Researcher: The target is a RidA family protein from Pseudomonadota, with this sequence: MNKQHSTGIAEHVGRYADAVEAPAGSRWLYTAGTPGMRADGTLPSDITGQTELAWSNIMTALDKAGMTAADIVKMTHYLVNPADLAACVAVRSRVLGELRPASMLMVVAALPRPDFLVEVEVVAARAAT

The starting design is a 63-residue minibinder: NRFEREYGALERLEKYLVDAASKAYRKAAASGDKEDWEYYYRLMKAGYLTLDRMARLRREAAQ

Backbone model:
């Protein structure tokens, strides 16, 4: 099982773990930076819709690897508008429920396309069986 | 039912807090005032607490 460690910082900041440790011999999944894009290449115009789709695409990758959101050790969100942070976090929280991966969220100058409001990447680990 | 009322009230609060936080961010970024930044942070914290309660209610309803 992946193990959470506290430094006492996350409790003051947000809904995530300060650190997550994967057990020795785990198998790993690394997603690409994942936009809120449909299979046909279109995107919703709003941050909530794009974040929901980005997470849906992440969940598809996890499912194909025989993993679930509980296997996520680290998640990273990249935004282009700092005012979108609350909406992005709200979607993330609804998707994860009580799960608390380690987390980074940052606002960047741009993403690869001007219509991308957000990209998400995750690292997941599951103990070998 | 009781779950629908409680969860629905939290959903409305969460949506309000998201909108309010976005506006508070833009105001604080424009003003640079410490009080405006503190208000933004309080809204973000209230949103986190609301989302925690929603997740807990959903888990309890599934048991």
């Amino acid at each position: 099982m992946n193990k959470q460690h506290s430094t006492g910082i996350a409790e003051h900041v947000g809904r995530y773990a300060d650190a997550v440790e994967a057990p020795a011999g785990s198998r790993w999944l690394y997603t690409a930076g994942t936009p809120g894009m449909r299979a046909d290449g279109t995107l919703p115009s709003d941050i909530t819709g794009q974040t929901e789709l980005a997470w849906s695409n992440i969940m598809t990758a996890l499912d194909k690897a025989g993993m679930t959101a509980a296997d996520i050790v680290k998640m990273t969100h990249y935004l282009v508008n700092p005012a979108d942070l609350a909406a992005c976090v709200a979607v993330r929280s609804r998707v994860l429920g009580e799960l608390r991966p380690a987390s980074m969220l940052m606002v960047v100058a741009a993403l690869p396309r001007p219509d991308f409001l957000v990209e998400v990447e995750v690292v997941a680990a599951r103990a070998a069986t | 039912n009781r779950f629908e009322r409680e969860y629905g009230a939290l959903e409305r609060l969460e949506k309000y807090l998201v909108d309010a936080a976005s506006k508070a961010y833009r105001k604080a970024a424009a003003s640079g005032d410490k009080e405006d930044w503190e208000y933004y942070y309080r809204l973000m914290k209230a949103g986190y607490l609301t989302l925690d309660r929603m997740a807990r209610l959903r888990r309890e309803a599934a048991q």

Modeller: All structures and outcomes discussed here are computational predictions, and none comes from an assay.

Researcher: Is the binder edit Y48E predicted to improve binding or set it back?

Modeller: Neither; it performs on par with the starting design, which remains our reference. Y48, on the binder's second helix, lies against the target's G14, R15 and V89, while glutamate keeps only the contact with R15. The ring's broader coverage appears dispensable.

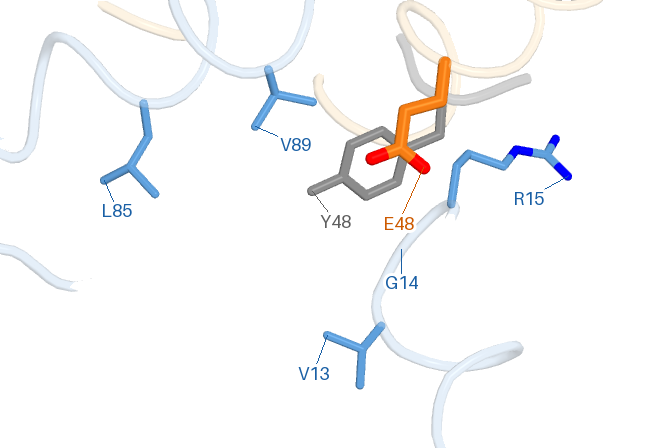
Y48E with target residues V13, G14, R15, L85 and V89, showing the old side chain in gray, the new one in orange and the target's residues in blue. These views use one predicted model apiece and draw its polar contacts as dashes; the text counts only contacts that most of the models share.

Researcher: Is binding lost with V18W/Y25R?

Modeller: Yes, predicted binding declines. On the binder's first helix, V18 rests on the target's A86 and A87, and Y25 on its P82 and A83. The mutant cannot be placed reliably on the target. Tryptophan may be too bulky, or arginine may suit that nonpolar patch poorly, but the effects cannot be separated.

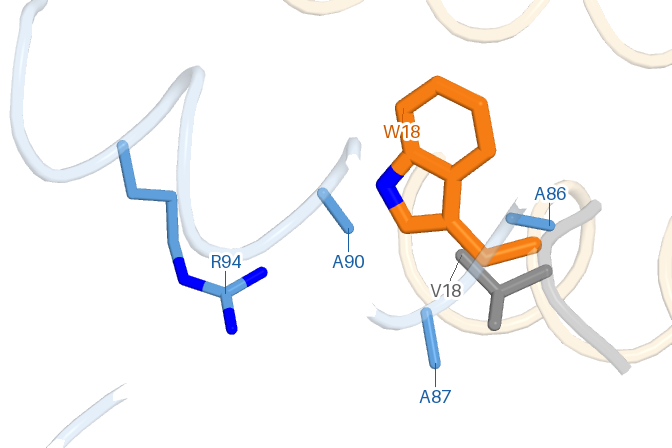
V18W with target residues A86, A87, A90 and R94.

Researcher: Which direction does binding move with S22A?

Modeller: Nowhere; it is predicted to stay flat. The binder's S22 hydrogen-bonds to the backbone of target A83. Alanine lacks the hydroxyl and simply sits against that residue, suggesting that a small nonpolar contact serves about as well.

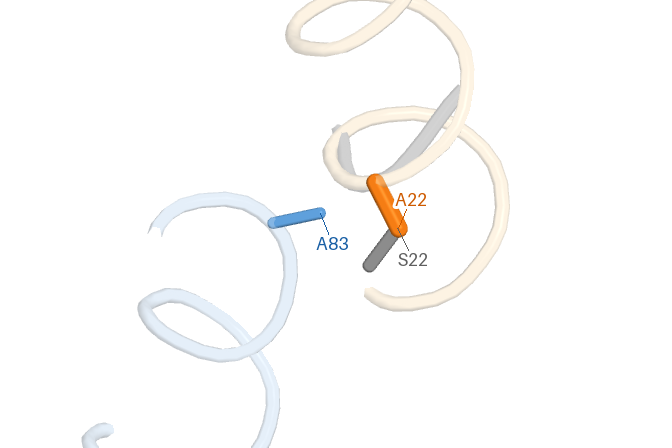
S22A with the target's A83.

Researcher: What is the predicted effect of L51F/A55Y on complex formation?

Modeller: It is essentially unaffected. Binder L51 contacts the target's A90 and S93, whereas phenylalanine meets its R15, S93 and R94. Tyrosine at binder position 55 keeps alanine's contact with target G97 and extends to E98. The rings reach more of the target for no net benefit, so the reference stays.

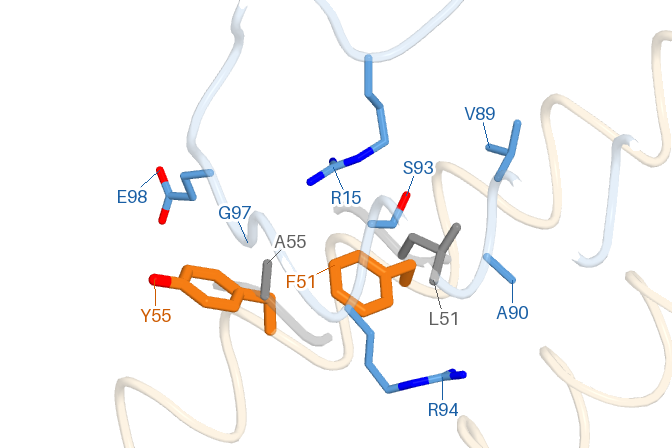
L51F/A55Y with target residues R15, A90, S93, R94, G97 and E98.

Researcher: In terms of binding, is D19K an improvement or a regression?

Modeller: Neither; the prediction matches the reference. Position 19 is on the binder's first helix, and neither aspartate nor lysine there makes a lasting contact with the target. That probably explains why reversing the charge matters so little.

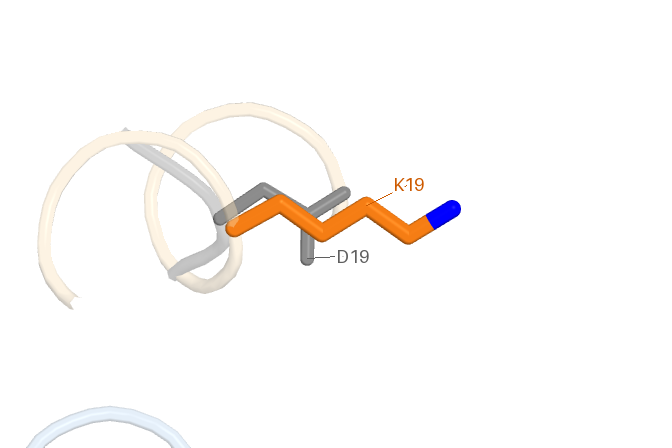
D19K, with no target residue close enough to be drawn.

Researcher: Does Y48I cost any binding?

Modeller: No, binding is predicted to be preserved. The tyrosine's contacts with target G14, R15 and V89 disappear, and isoleucine only grazes the target's V13. The interface seems to depend little on close packing at this position.

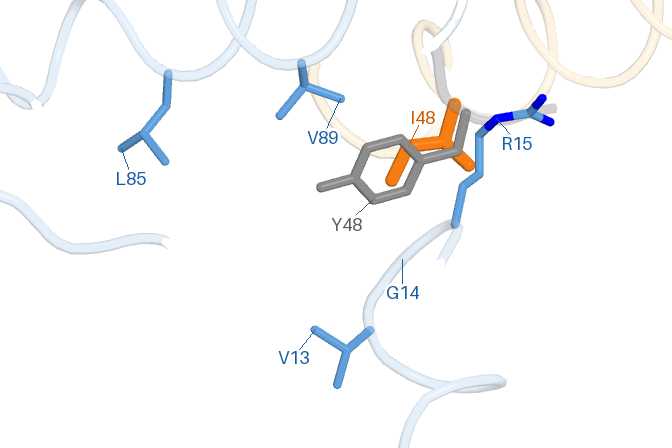
Y48I with target residues V13, G14, R15, L85 and V89.

Researcher: Which way does binding go with D52V?

Modeller: Downward, in the prediction. D52, on the binder's second helix, forms salt bridges with R15 and R100, both in target loops. With valine, no dependable bound arrangement emerges. The likely reason is that a nonpolar side chain leaves those positive arginines without their negative partner.

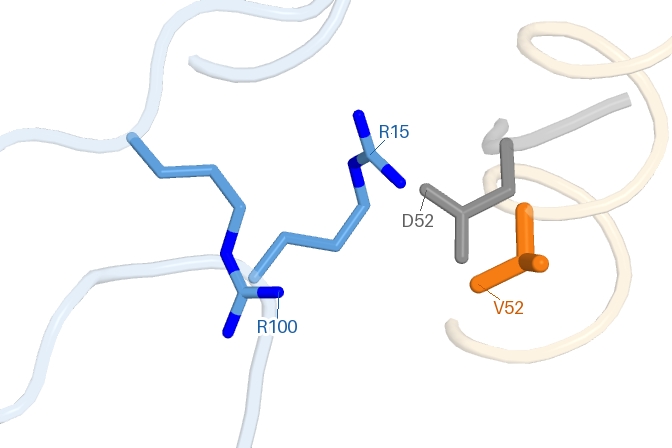
D52V with the target's R15 and R100.

Researcher: What should E14P do to complex formation?

Modeller: Complex formation is predicted to be disfavoured. Binder E14 only brushes the target's A90 and R94, yet the mutant's placement becomes uncertain. Proline lacks the backbone NH needed for helical hydrogen bonding, so distortion of the first helix is a more plausible cause than the loss of those faint contacts.

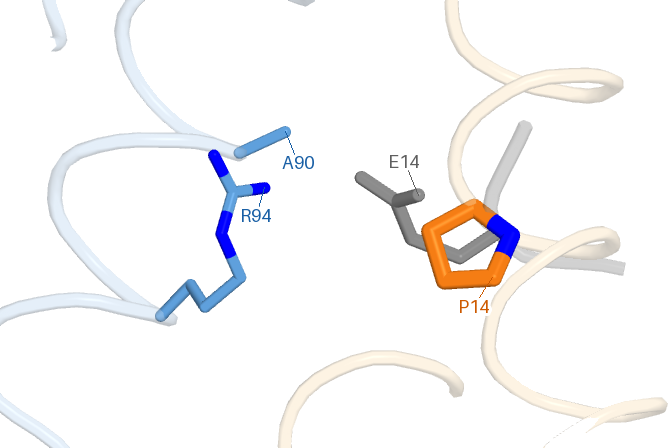
E14P with the target's A90 and R94.

Researcher: Is M44Y a step forward or back from the reference?

Modeller: A step back in computed binding. M44, on the binder's second helix, lies against target A86, and the tyrosine mutant has no well-defined binding mode. Flexible methionine can probably adapt to a space that a rigid, hydroxyl-tipped ring cannot.

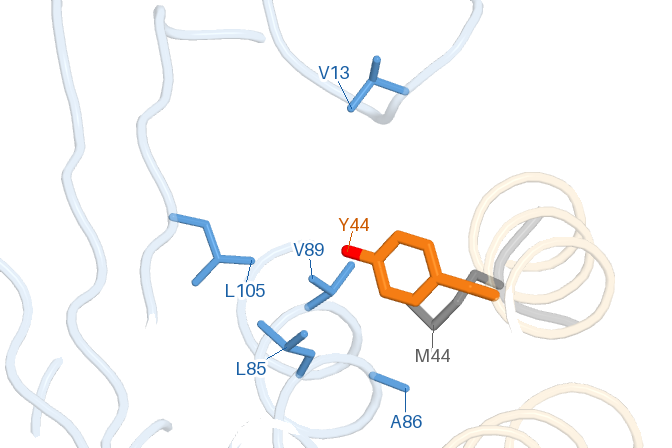
M44Y with target residues V13, L85, A86, V89 and L105.

Researcher: Is binding lost with Y48L?

Modeller: No, it is expected to hold. Leucine makes only glancing contact with the target's V13, R15 and V89, where tyrosine sits firmly on its G14, R15 and V89. As with glutamate and isoleucine, the position looks tolerant, but the edit offers no reason to change the reference.

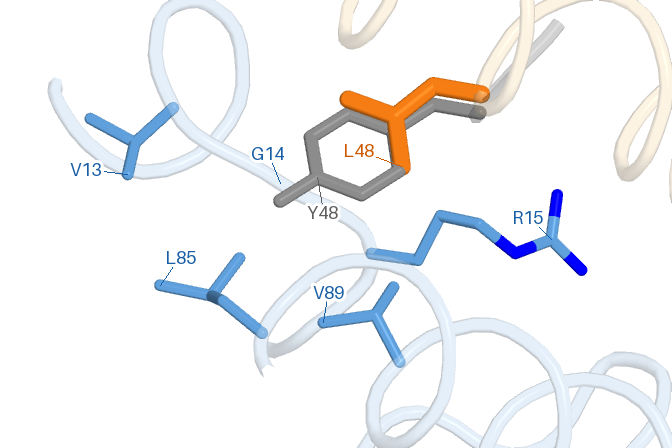
Y48L with target residues V13, G14, R15, L85 and V89.

Researcher: Where does V18W/Y40W take binding?

Modeller: Downward, as modelled. Binder V18 fits against target A86 and A87, while binder Y40, on the second helix, just skims target L85. With both tryptophans, the complex has no trustworthy geometry. Both mutants containing V18W fare worse, which suggests crowding there, though neither tests that edit alone.

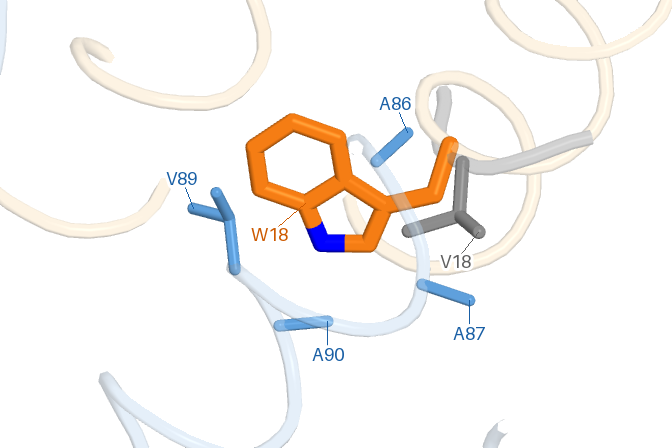
V18W with target residues A86, A87, V89 and A90.

Researcher: What is the prediction for complex formation with D52Y?

Modeller: It is predicted to be disfavoured. Tyrosine cannot replace the aspartate's salt bridges to target R15 and R100, and the mutant finds no convincing position on the target. Since valine and tyrosine differ greatly in shape, the missing negative charge is the simplest shared explanation.

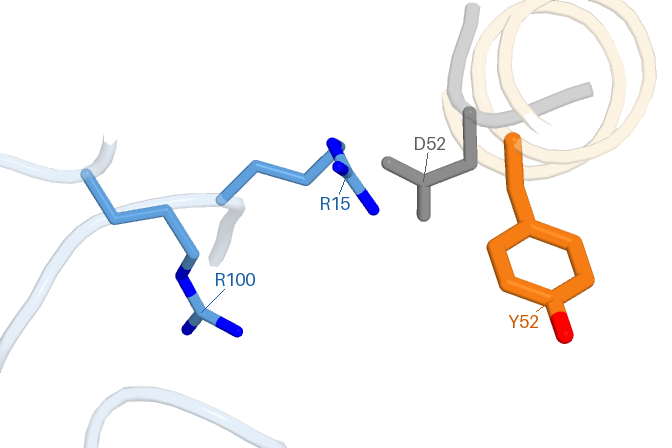
D52Y with the target's R15 and R100.

Researcher: Is L51N an improvement or a regression?

Modeller: A large improvement in predicted binding, and this mutant becomes the reference. Leucine contacts target A90 and S93. Asparagine keeps only S93, while the binder's E14 now settles against target A90. A short polar side chain may suit the surface by the serine and leave room for the first helix to approach, although the contacts alone hardly explain so large a gain.

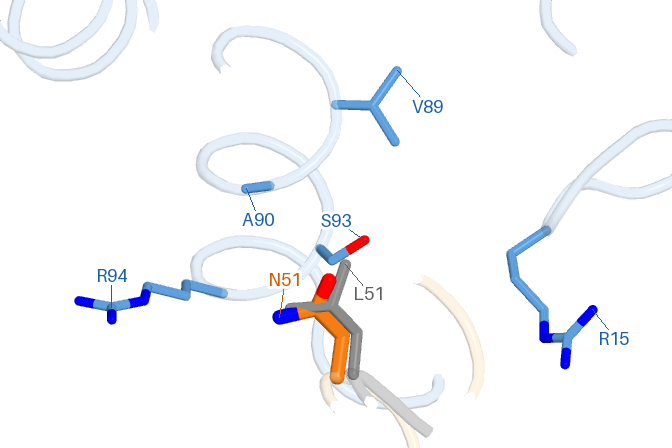
L51N with target residues R15, V89, A90, S93 and R94.

Researcher: Does adding L49D cost any binding?

Modeller: No, predicted binding is gained, and L49D joins L51N in the reference. Leucine at this second-helix position scarcely reaches target R15, whereas aspartate forms a salt bridge with it. Another negative charge near the binder's D52 plausibly complements this positive patch.

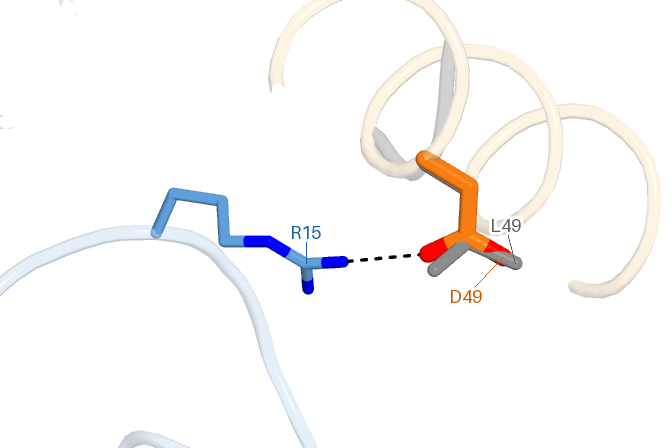
L49D with the target's R15.

Researcher: Which direction does binding move with R26K/G47L?

Modeller: Upward in the prediction, so both edits enter the reference. On the binder's first helix, K26 rests on target A83 just as arginine does. On the second, G47 has no stable target contact, while leucine reaches target A86. Leucine could fill a nonpolar gap and steady the helix better than glycine, but neither edit appears alone, so the gain belongs to the pair.

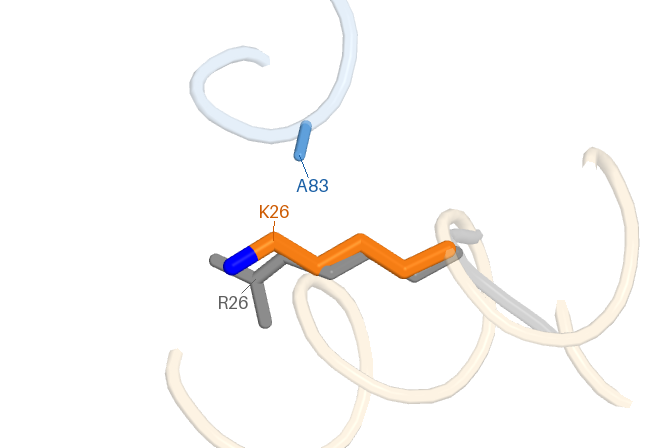
R26K with the target's A83.

Researcher: How should Y40V/N51Q affect complex formation?

Modeller: It is predicted to be strongly disfavoured, so the reference stands. Valine loses the tyrosine's light touch on target L85. Glutamine keeps the asparagine's contact with target S93 and also reaches target R15. Meanwhile, binder E14 comes away from target A90, and binder D49 loses its salt bridge to R15. The longer amide may disturb that arginine, though Y40V could share the blame.

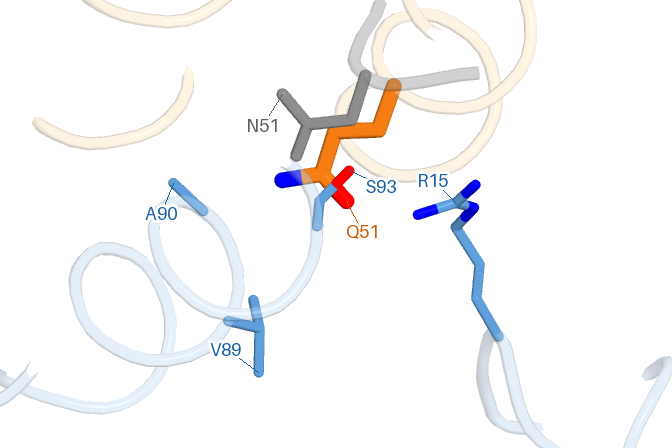
N51Q with target residues R15, V89, A90 and S93.

Researcher: Is R59K better or worse for binding than the reference?

Modeller: Neither; it is computed to be on par and is not carried forward. R59, late in the binder's second helix, lies along target E98 and forms a salt bridge with it. Lysine keeps the bridge without the packing, so a positive charge may be sufficient.

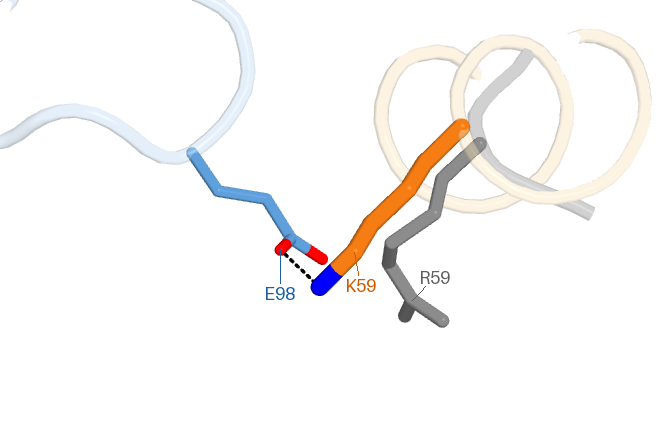
R59K with the target's E98.

Researcher: Is binding lost with E14Q/Y48F?

Modeller: No, it is preserved in the prediction, and the reference is unchanged. Binder Q14 still contacts target A90, but a hydrogen bond replaces the glutamate's salt bridge to target R94. Phenylalanine covers target G14, R15 and V89 as tyrosine does. Elsewhere, binder N51 gains a backbone hydrogen bond to target S93, and binder R58 leans on target R94 and hydrogen-bonds to its backbone. These additions may offset the lost charge pairing, or simply contribute little.

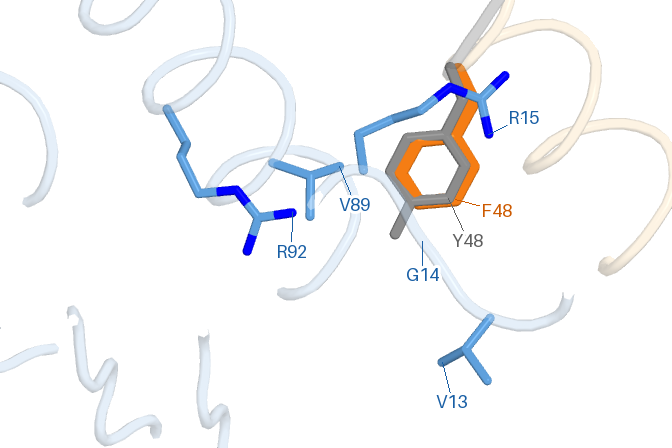
Y48F with target residues V13, G14, R15, V89 and R92.

Researcher: Which way does binding go with N51I?

Modeller: Downward, by the prediction, so asparagine stays. Isoleucine contacts the target's R15 and A90 as well as S93, but binder A55 loses its contact with target G97. The branched, nonpolar side chain may shift how the second helix sits. That fits asparagine's advantage over leucine: touching more of the target here need not help.

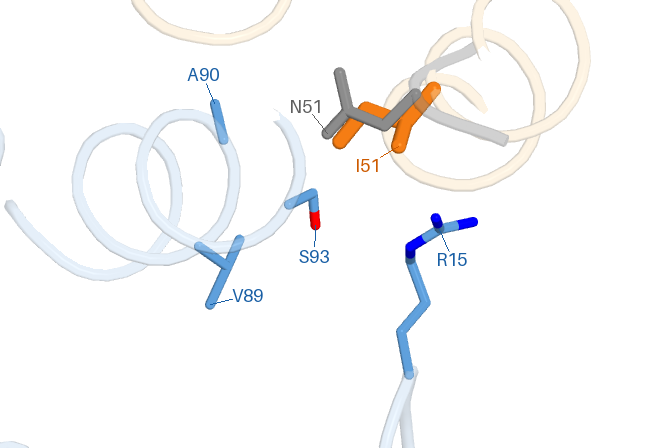
N51I with target residues R15, V89, A90 and S93.

Researcher: Which design ranks best overall?

Modeller: The one carrying R26K/G47L/L49D/N51 in place of the original residues, that is, the edits R26K/G47L/L49D/L51N. Its predicted binding is far better than the starting design's, and its interface is modelled with confidence.

Its sequence is: NRFEREYGALERLEKYLVDAASKAYKKAAASGDKEDWEYYYRLMKALYDTNDRMARLRREAAQ

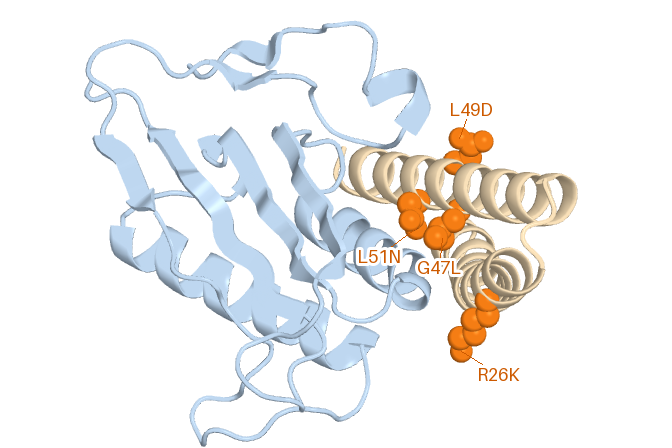
The whole final complex, with the target in pale blue, the binder in pale orange and the side chains that differ from the start as orange spheres.

Researcher: What does this target want from a binder?

Modeller: The predictions favour matched charges at the target's loops and modestly sized side chains along its helix. The clearest preference is for negative charge facing the target's arginines, with binder D52 pairing with R15 and R100, and binder D49 with R15. At binder position 51, beside target S93, they favour short, polar asparagine over leucine or isoleucine. Glutamine there also fares poorly, though only seen alongside Y40V.

The target's nonpolar stretch from P82 to A87 is covered by the binder's V18, S22, Y25, K26, M44 and L47, with K26 and L47 supported as a pair. Further along, binder E14 meets target A90 and R94, binder A55 meets target G97, and either arginine or lysine at binder position 59 pairs with target E98. There is latitude at binder positions 19 and 48, and position 22 accepts serine or alanine.

The predictions argue against removing the binder's charge at 52, putting proline into its first helix at 14, or replacing its M44 with tyrosine. Less certainly, because it never appears alone, they also argue against tryptophan at 18, where the favoured design keeps a compact valine against the target's alanines.